An antibody Fv against an acyl carrier protein

Our target is an acyl carrier protein from Alphaproteobacteria: MNDITAEVRDIIVFHLGVPEAKITHDARFKDDLGADSLDLVEIVMTCEERFDLEIPTKAAVTLATVGDVVRYIETRQAEPAAPAKSVAVRRPRLSFG

Our starting binder is this antibody Fv: VH: DVQLQESGPSLVKPSQTLSLTCSVTGDSVTSNLWSWIRKFPGNRLEYMGYVRGSGSSVYNPSLKSRISITRDTSKNQYYLDLNSVTTEDTATYYCANSPLEYWGQGTLVTVSA VL: DIVLTQSPATLSVTPGNSVSLSCRASQSVNTVLHWYQQKSHESPRLLIKAASTLMSGIPSRFSGSGSGTDFTLSINSVETEDFGMYFCQQLLSLPFTFGGGTKLEIK

A model of the two together, with the target as the first chain:
């Protein structure tokens, strides 16, 4: 298990309290892990902080499974010359509908 | 229901290792993240770190040089070891699950000569 | 480390009145902030997660609000069983720091 997958699983267990064994790449946040929309917002925001990246609303709505989140993070960290991070985290970065 | 209970010595001498056990019932230590938190005199709380069901751990950076959190799947327990204690480590120690909903009752550990 | 500053340190209230407790973060924690109650000789009890989500079994007179750096725990019509310590905690980044607490006591 790579560091990204382990950290994403930690975040999910911290916020949902579900068993680690349920947190597979194919596990759906809503249907399999019991997350509501507020849980998802908290999980995604925590991922942004932990991995020092932005998850725009457009991307966030496509992240239905644990694997979707892990792949998004892996893709963003594999990109050369990542954009400079905002200095202040006072603006909302995420929204869910 | 998950239940957690701390056990260990109530008195530890300076420079020794403080060792505590948390016994877990109602859930498997392999299935969650398991935390240690302490409360100092004066009501200051400090998050110490956690161990994964897999056995690897994540620590508060301020404690990283002297803390170890481990677990034993056969006994369904997890442990805190804090090395080289001083009187400033006197506190009530709590074990807790994620998302910090279920806490043990706490155990006071006094560090004194 | 993210510092959480709770105010006031002590809040005296007559049962039946409403109160608000403040928690301010040294930098944004978005909404990743929890509130705990701790009565004498008891373990902390998680009241509110994610700034505003009331935990199951917690009376509806408790509510939370805020995002970013400024957070409020409100108790509408304080009951005698509500007296004790209240702590906020951020879980956005390690270390998961706690506020210094507010003591709620009978006036």
């Amino acid at each position: 298990m790579n560091d990204i997958t382990a950290e994403v699983r930690d975040i999910i267990v911290f916020h949902l309290g579900v068993p680690e064994a349920k947190i597979t790449h194919d596990a759906r946040f809503k249907d399999d892990l019991g997350a509501d929309s507020l849980d998802l917002v908290e999980i995604v925001m925590t991922c942004e902080e932990r991995f020092d990246l932005e998850i725009p609303t457009k991307a966030a709505v496509t992240l239905a499974t644990v694997g979707d989140v892990v792949r998004y993070i892996e893709t963003r960290q594999a990109e050369p010359a990542a954009p400079a991070k905002s200095v202040a985290v006072r603006r909302p970065r995420l929204s869910f509908g | 229901d998950v239940q957690l209970q701390e056990s260990g010595p109530s008195l530890v001498k300076p420079s020794q290792t403080l060792s505590l056990t948390c016994s877990v019932t109602g859930d498997s230590v392999t299935s969650n993240l398991w935390s240690w938190i302490r409360k100092f005199p004066g009501n200051r709380l400090e998050y110490m770190g956690y161990v994964r069901g897999s056995g690897s751990s994540v620590y508060n950076p301020s404690l990283k040089s002297r803390i170890s959190i481990t677990r034993d799947t056969s006994k369904n327990q997890y442990y805190l070891d804090l090395n080289s204690v001083t009187t400033e480590d006197t506190a009530t120690y709590y074990c807790a699950n994620s998302p910090l909903e279920y806490w043990g009752q706490g155990t006071l550990v006094t560090v004194s000569a | 480390d993210i510092v959480l500053t709770q105010s006031p340190a002590t809040l005296s209230v007559t049962p039946g009145n409403s109160v608000s407790l403040s928690c301010r973060a040294s930098q944004s924690v978005n909404t990743v902030l929890h509130w705990y109650q701790q009565k004498s000789h008891e373990s902390p009890r998680l009241l509110i997660k994610a700034a505003s989500t009331l935990m199951s079994g917690i009376p509806s007179r408790f509510s939370g609000s805020g995002s970013g750096t400024d957070f409020t725990l409100s108790i509408n019509s304080v009951e005698t069983e509500d007296f004790g310590m209240y702590f906020c905690q951020q879980l956005l980044s390690l270390p998961f720091t706690f506020g210094g607490g507010t003591k709620l006591e009978i006036k």

The site is mostly helical. The heavy chain meets the target's Asp10, Val13 and Phe14, plus Glu20, while the light chain shares Phe14 and reaches across to Met45, Thr46, Glu49 and Arg50. Binder residues carry H: or L: and are numbered sequentially along each chain; target residues have no prefix. All the structures and outcomes here are model predictions, so experiments might tell a different story.

We compare each mutant with the parent sequence, meaning the best design so far. With L:L91Y, the predicted interface is likely better than the parent's. In CDR-L3, the leucine rests on Phe14, whereas the longer, aromatic tyrosine lies against His15. New contacts appear around it: H:Pro99 with Phe14, L:Val32 with His15, and L:Leu94 with Arg50. The ring seems to help both chains settle onto the target, and we carry it forward.

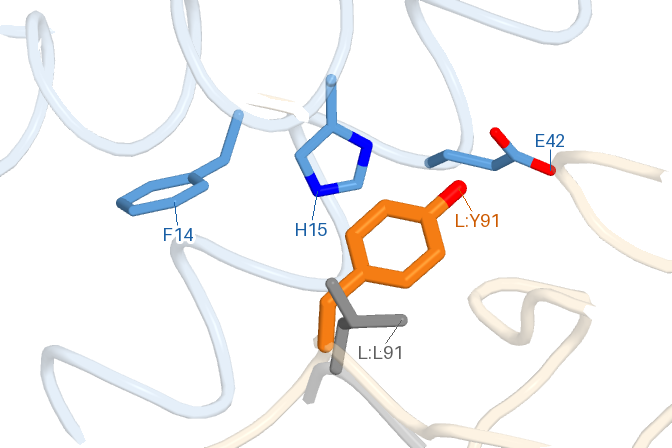
L:L91Y near Phe14, His15 and Glu42, with the old side chain gray, the new one orange and target residues blue. Each close-up shows one of several predicted models, with close polar atoms joined by dashes; a bond that most other predictions lack is treated as absent in the text.

The changes are L:N30L and L:L92Q, and the predicted hold on the target is looser. Position 30, in CDR-L1, touches Met45 either way. The polar glutamine at 92 keeps Glu49 but loses the leucine's packing on Thr46 and its backbone hydrogen bond to Arg50. The binder shifts, and new contacts with Ala21 and Phe14 apparently don't compensate.

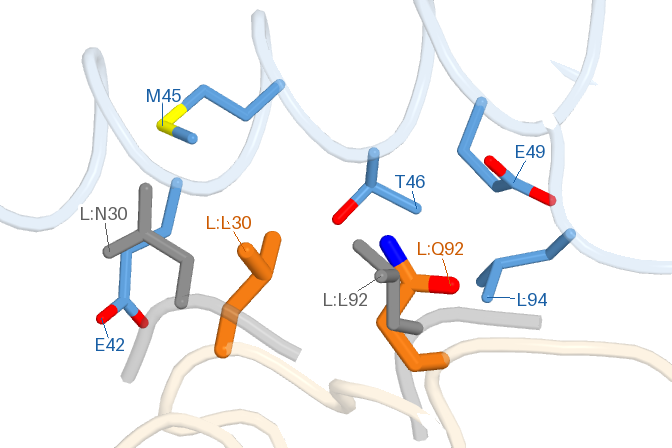
L:N30L and L:L92Q with Glu42, Met45, Thr46 and Glu49.

Let's talk about L:K49N with L:Y91R. The pair badly hurts predicted binding. In the parent, the framework lysine only grazes His15, while the tyrosine packs against it. The mutant cannot be placed reliably, so losing the ring is a plausible cause but no more than that.

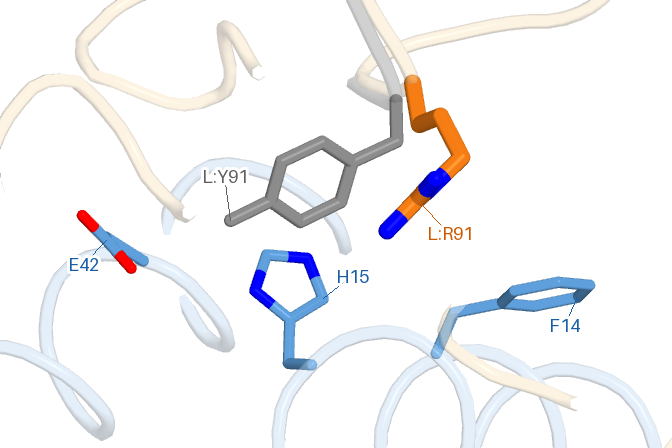
L:Y91R laid onto the parent's pose, beside Phe14, His15 and Glu42.

For H:S35D, the interface is predicted to be far worse than the parent's. This CDR-H1 serine sits at the fringe of Phe14. No dependable pose emerges for the mutant; perhaps a charge is costly in a sheltered spot beside a hydrophobic ring.

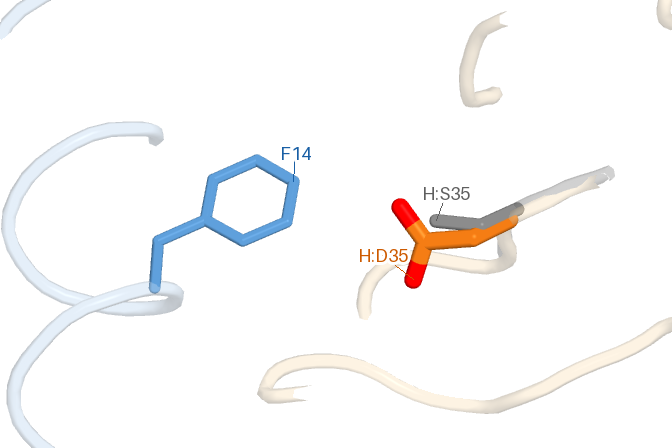
H:S35D laid onto the parent's pose, beside Phe14.

Our change is now L:F96R, and the modelled grip is much looser. The CDR-L3 phenylalanine packs against Phe14, ring on ring. With arginine, the binder's position becomes uncertain. A positive charge probably suits neither Phe14 nor the nearby Arg50.

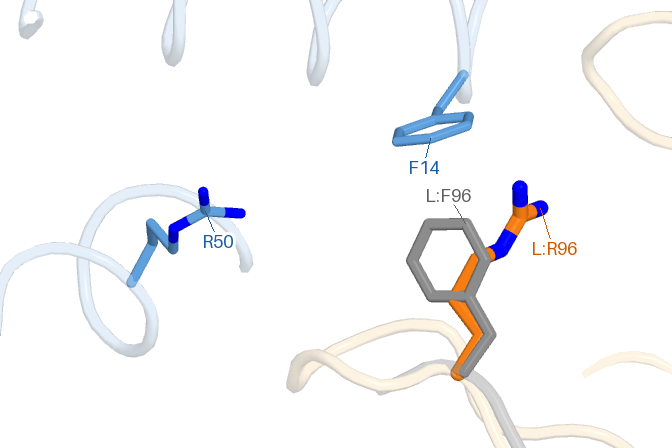
L:F96R with Phe14 and Arg50.

Consider H:G53S with H:S54D, both in CDR-H2. Together they help predicted binding. Serine at 53 keeps glycine's backbone hydrogen bond to Glu20 and adds another through its hydroxyl. Position 54 goes from brushing Glu20 to brushing Met1. The extra bond is a tempting explanation, but this mutant cannot separate the two changes. Both enter the parent sequence.

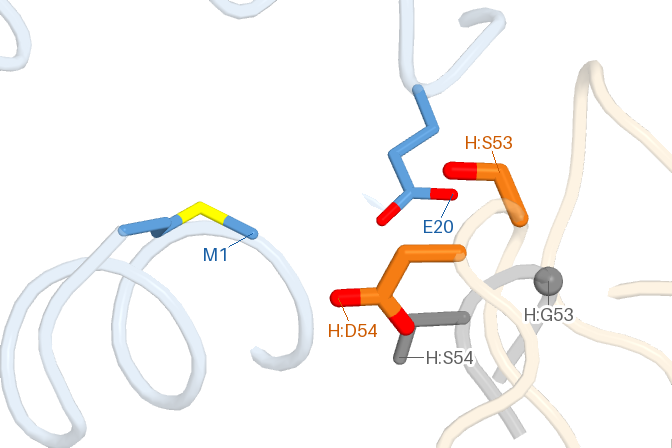
H:G53S and H:S54D with Met1 and Glu20.

With L:T31H and L:L94E, the computed interface is far poorer than the parent's. The CDR-L1 threonine hydrogen-bonds to Glu42, where histidine merely packs. In CDR-L3, glutamate keeps the leucine's contact with Arg50 and adds a salt bridge. That sounds attractive, but the lost bond, or the cost of shielding a charge from water, may outweigh it.

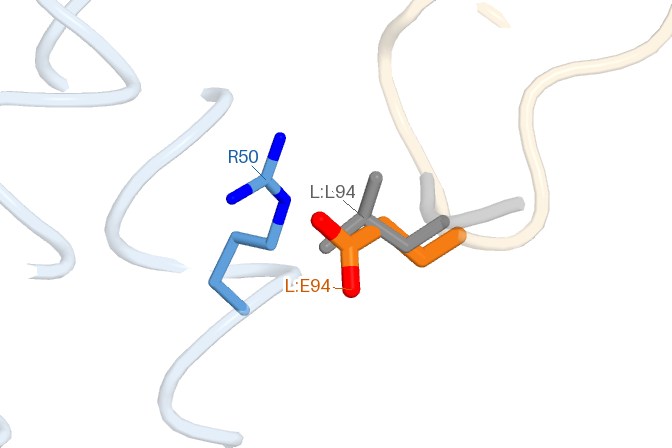
L:L94E with Arg50.

The change H:S53P leaves the predicted hold neither tighter nor looser. Proline has no hydroxyl or backbone NH, so both hydrogen bonds to Glu20 give way to packing, while L:Ser93 gains a bond to Glu49. The serine's bonds therefore look replaceable, although with no gain we keep the serine.

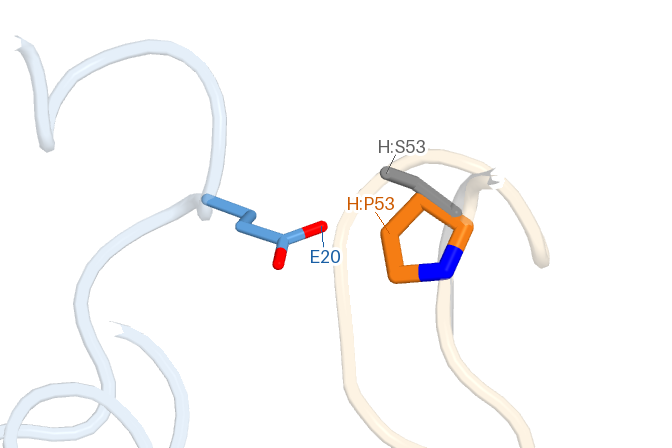
H:S53P with Glu20.

Let's turn to L:Y91W with L:F96Y. They do great harm to predicted binding. The parent's L:Tyr91 packs on His15 and, at this stage, also makes a backbone hydrogen bond to Arg50; tryptophan drops both for Phe14. Tyrosine at 96 stays on Phe14 and bonds to Arg50, and H:Arg52 picks up Ala6. But L:Ser93 comes off Glu49 and L:Leu94 off Arg50, suggesting that the bulkier pair unseats CDR-L3.

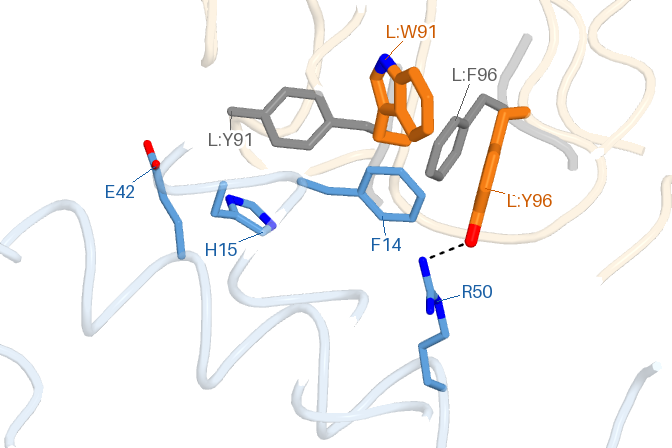
L:Y91W and L:F96Y with Phe14, His15, Glu42 and Arg50.

For L:Y91M, the predicted interface is likely worse than the parent's. Flexible methionine settles on Phe14, giving up His15 and the backbone bond to Arg50. Again L:Ser93 and L:Leu94 lose their partners. Here a single change does all this, which suggests that the tyrosine helps position its whole loop.

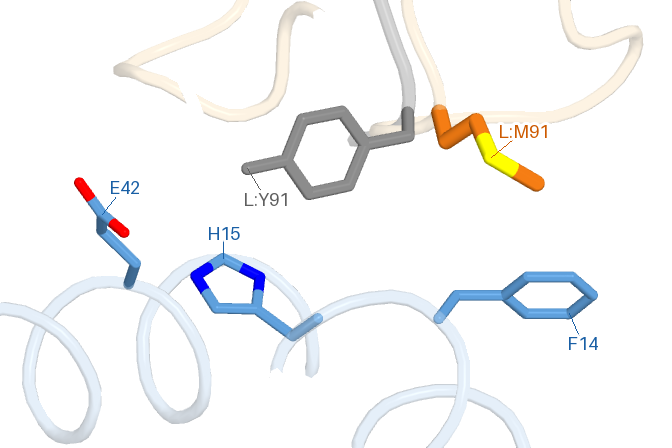
L:Y91M with Phe14, His15 and Glu42.

Take the change H:L33H: the expected hold is much looser. This CDR-H1 leucine covers Asp10, Val13 and Phe14. Histidine still touches the first two and forms hydrogen bonds to Asp10 and Glu20, but it leaves Phe14, and the L:Ser93 and L:Leu94 contacts go too. Polar bonds seem a poor exchange for hydrophobic cover here.

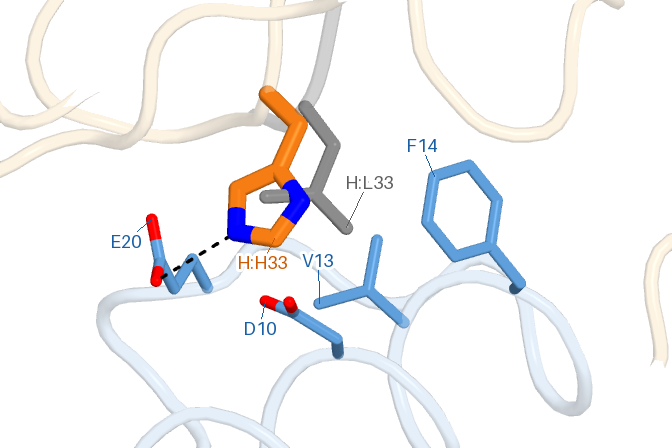
H:L33H with Asp10, Val13, Phe14 and Glu20.

Let's look at L:Y91P with L:F96L. They hurt predicted binding. Proline retains the backbone bond to Arg50 but no longer reaches His15. Leucine still meets Phe14, while H:Pro99, in CDR-H3, loses Phe14 and Gly17. Removing two aromatic rings probably leaves this part of the interface underfilled.

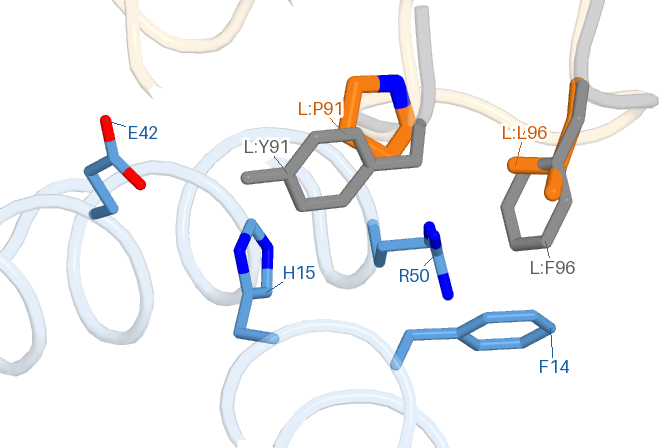
L:Y91P and L:F96L with Phe14, His15, Glu42 and Arg50.

With H:R52G and H:S98V, the modelled interface is far worse than the parent's. The CDR-H2 arginine forms a salt bridge with Asp10, and the CDR-H3 serine lies against Phe14. We get no trustworthy pose for the mutant. Glycine cannot make that bridge, and branched valine might crowd Phe14, so either could be responsible.

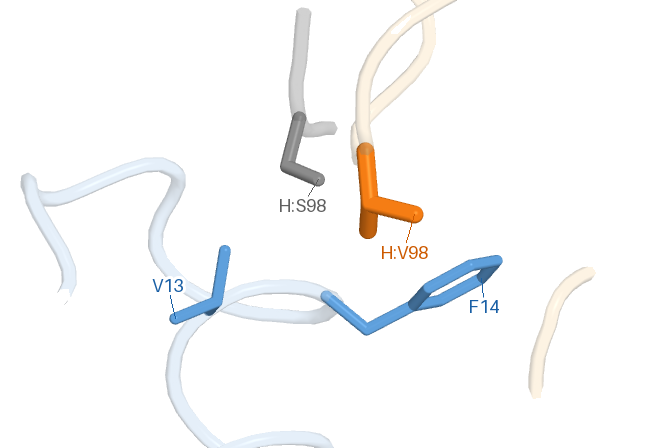
H:S98V with Val13 and Phe14.

The change is H:D54T, and the predicted grip is far looser. Aspartate only skims Met1; threonine finds no lasting partner, and the binder moves. So faint a contact doesn't explain so large an effect. It does hint that the aspartate mattered when it arrived alongside H:Ser53.

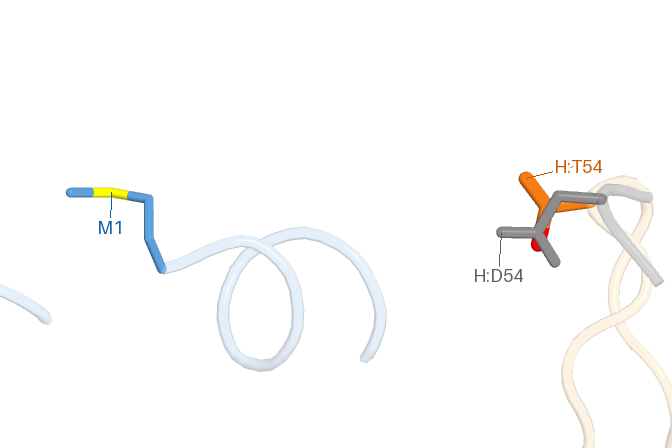
H:D54T with Met1.

Let's talk about L:Y91I. It weakens predicted binding. Like methionine, isoleucine packs on Phe14 in place of His15 and lacks the backbone bond to Arg50. H:Pro99, L:Ser93 and L:Leu94 all lose contacts. Being hydrophobic is apparently not enough at this position; tyrosine's reach and flat shape seem to count.

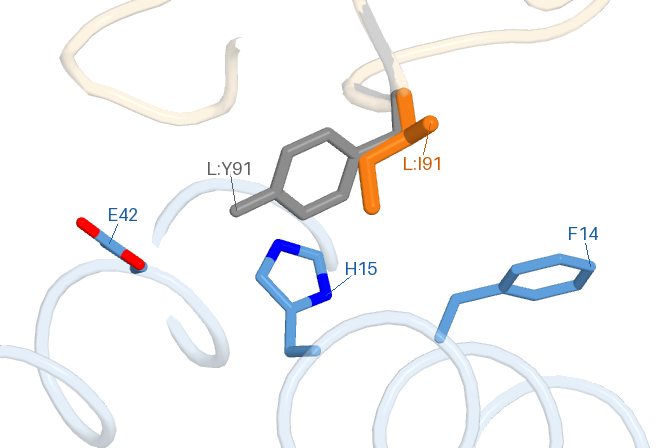
L:Y91I with Phe14, His15 and Glu42.

For H:V58I with L:A50D, the computed interface is likely worse than the parent's. Position 58, in CDR-H2, stays at the edge of Asp10. In CDR-L2, alanine hardly meets Glu42, but aspartate presses against it and brings a negative charge close to both Glu42 and Asp39. Repulsion is the natural suspect, though H:Pro99 also loses Gly17.

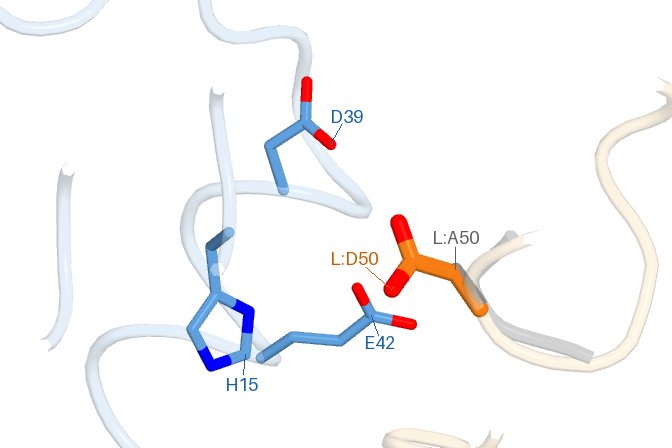
L:A50D with His15, Asp39 and Glu42.

The changes are H:S31N and L:V32I, and the predicted hold is tighter. In CDR-H1, asparagine gives up the serine's backbone hydrogen bond with Glu20 and only brushes Pro19 and Glu20. In CDR-L1, isoleucine keeps valine's contact with His15 and, being one carbon larger, also reaches Glu42. H:Pro99 loses Gly17. Fuller packing at 32 could explain the gain, though neither change is tested alone. We keep both.

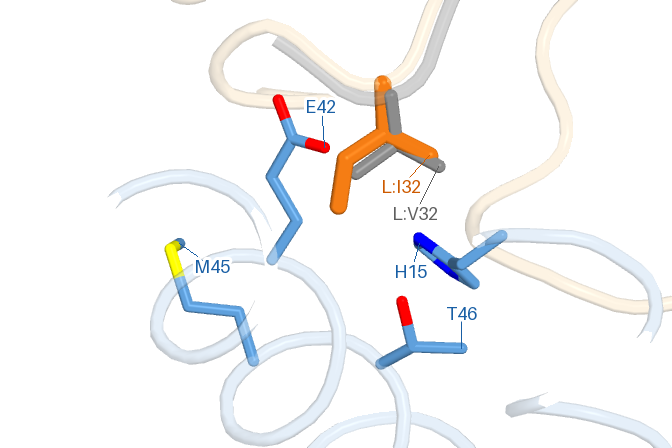
L:V32I with His15, Glu42, Met45 and Thr46.

Now consider H:Y50M with L:Y91W. They severely hurt predicted binding. H:Tyr50, in CDR-H2, hydrogen-bonds to Asp10 and packs on both Asp10 and Phe14, while L:Tyr91 covers His15. The mutant has no convincing placement. Methionine lacks the ring and hydroxyl, and tryptophan may be too bulky, but we cannot divide the blame.

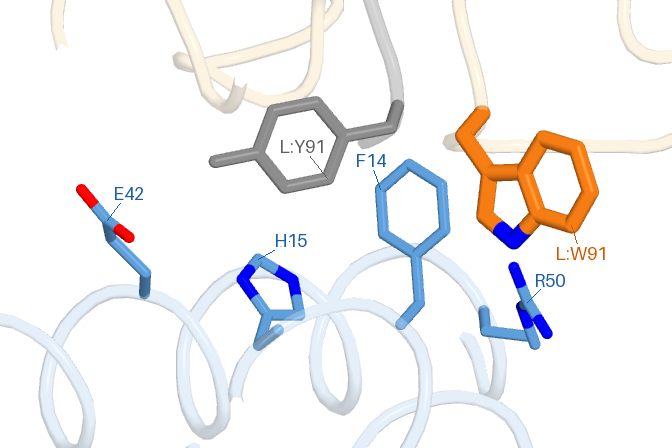
L:Y91W with Phe14, His15, Glu42 and Arg50.

The best design overall combines L:L91Y, H:G53S, H:S54D, H:S31N and L:V32I. It is predicted to bind far better than the start, with moderate confidence in the modelled interface.

Here is its sequence: VH: DVQLQESGPSLVKPSQTLSLTCSVTGDSVTNNLWSWIRKFPGNRLEYMGYVRSDGSSVYNPSLKSRISITRDTSKNQYYLDLNSVTTEDTATYYCANSPLEYWGQGTLVTVSA VL: DIVLTQSPATLSVTPGNSVSLSCRASQSVNTILHWYQQKSHESPRLLIKAASTLMSGIPSRFSGSGSGTDFTLSINSVETEDFGMYFCQQYLSLPFTFGGGTKLEIK

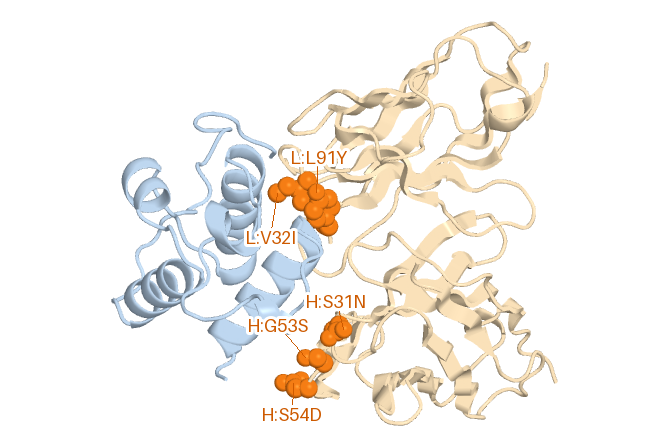
The final complex, with the target pale blue, the binder pale orange and the side chains that differ from the start as orange spheres.

So what does this target want? The predictions favor a snug, uncharged surround for Phe14, built from H:Leu33, H:Tyr50, H:Ser98, H:Pro99 and L:Phe96. Beside it, they favor tyrosine at L:91 against His15, with isoleucine at L:32 as a likely partner. The polar anchors in the best model are H:Arg52 and H:Tyr50 on Asp10, and L:Thr31 on Glu42. L:Leu92, L:Ser93 and L:Leu94 lie along Thr46, Glu49 and Arg50, and better designs tend to keep that loop seated. Near Glu20, H:53 accepts serine or proline, while H:54 prefers aspartate to threonine for reasons the contacts don't reveal.

The predictions argue against charges beside Phe14, an acid facing Asp39 and Glu42, and aliphatic substitutes for L:Tyr91. They also caution against trading away existing packing or hydrogen bonds for a new polar contact, however appealing it looks on its own.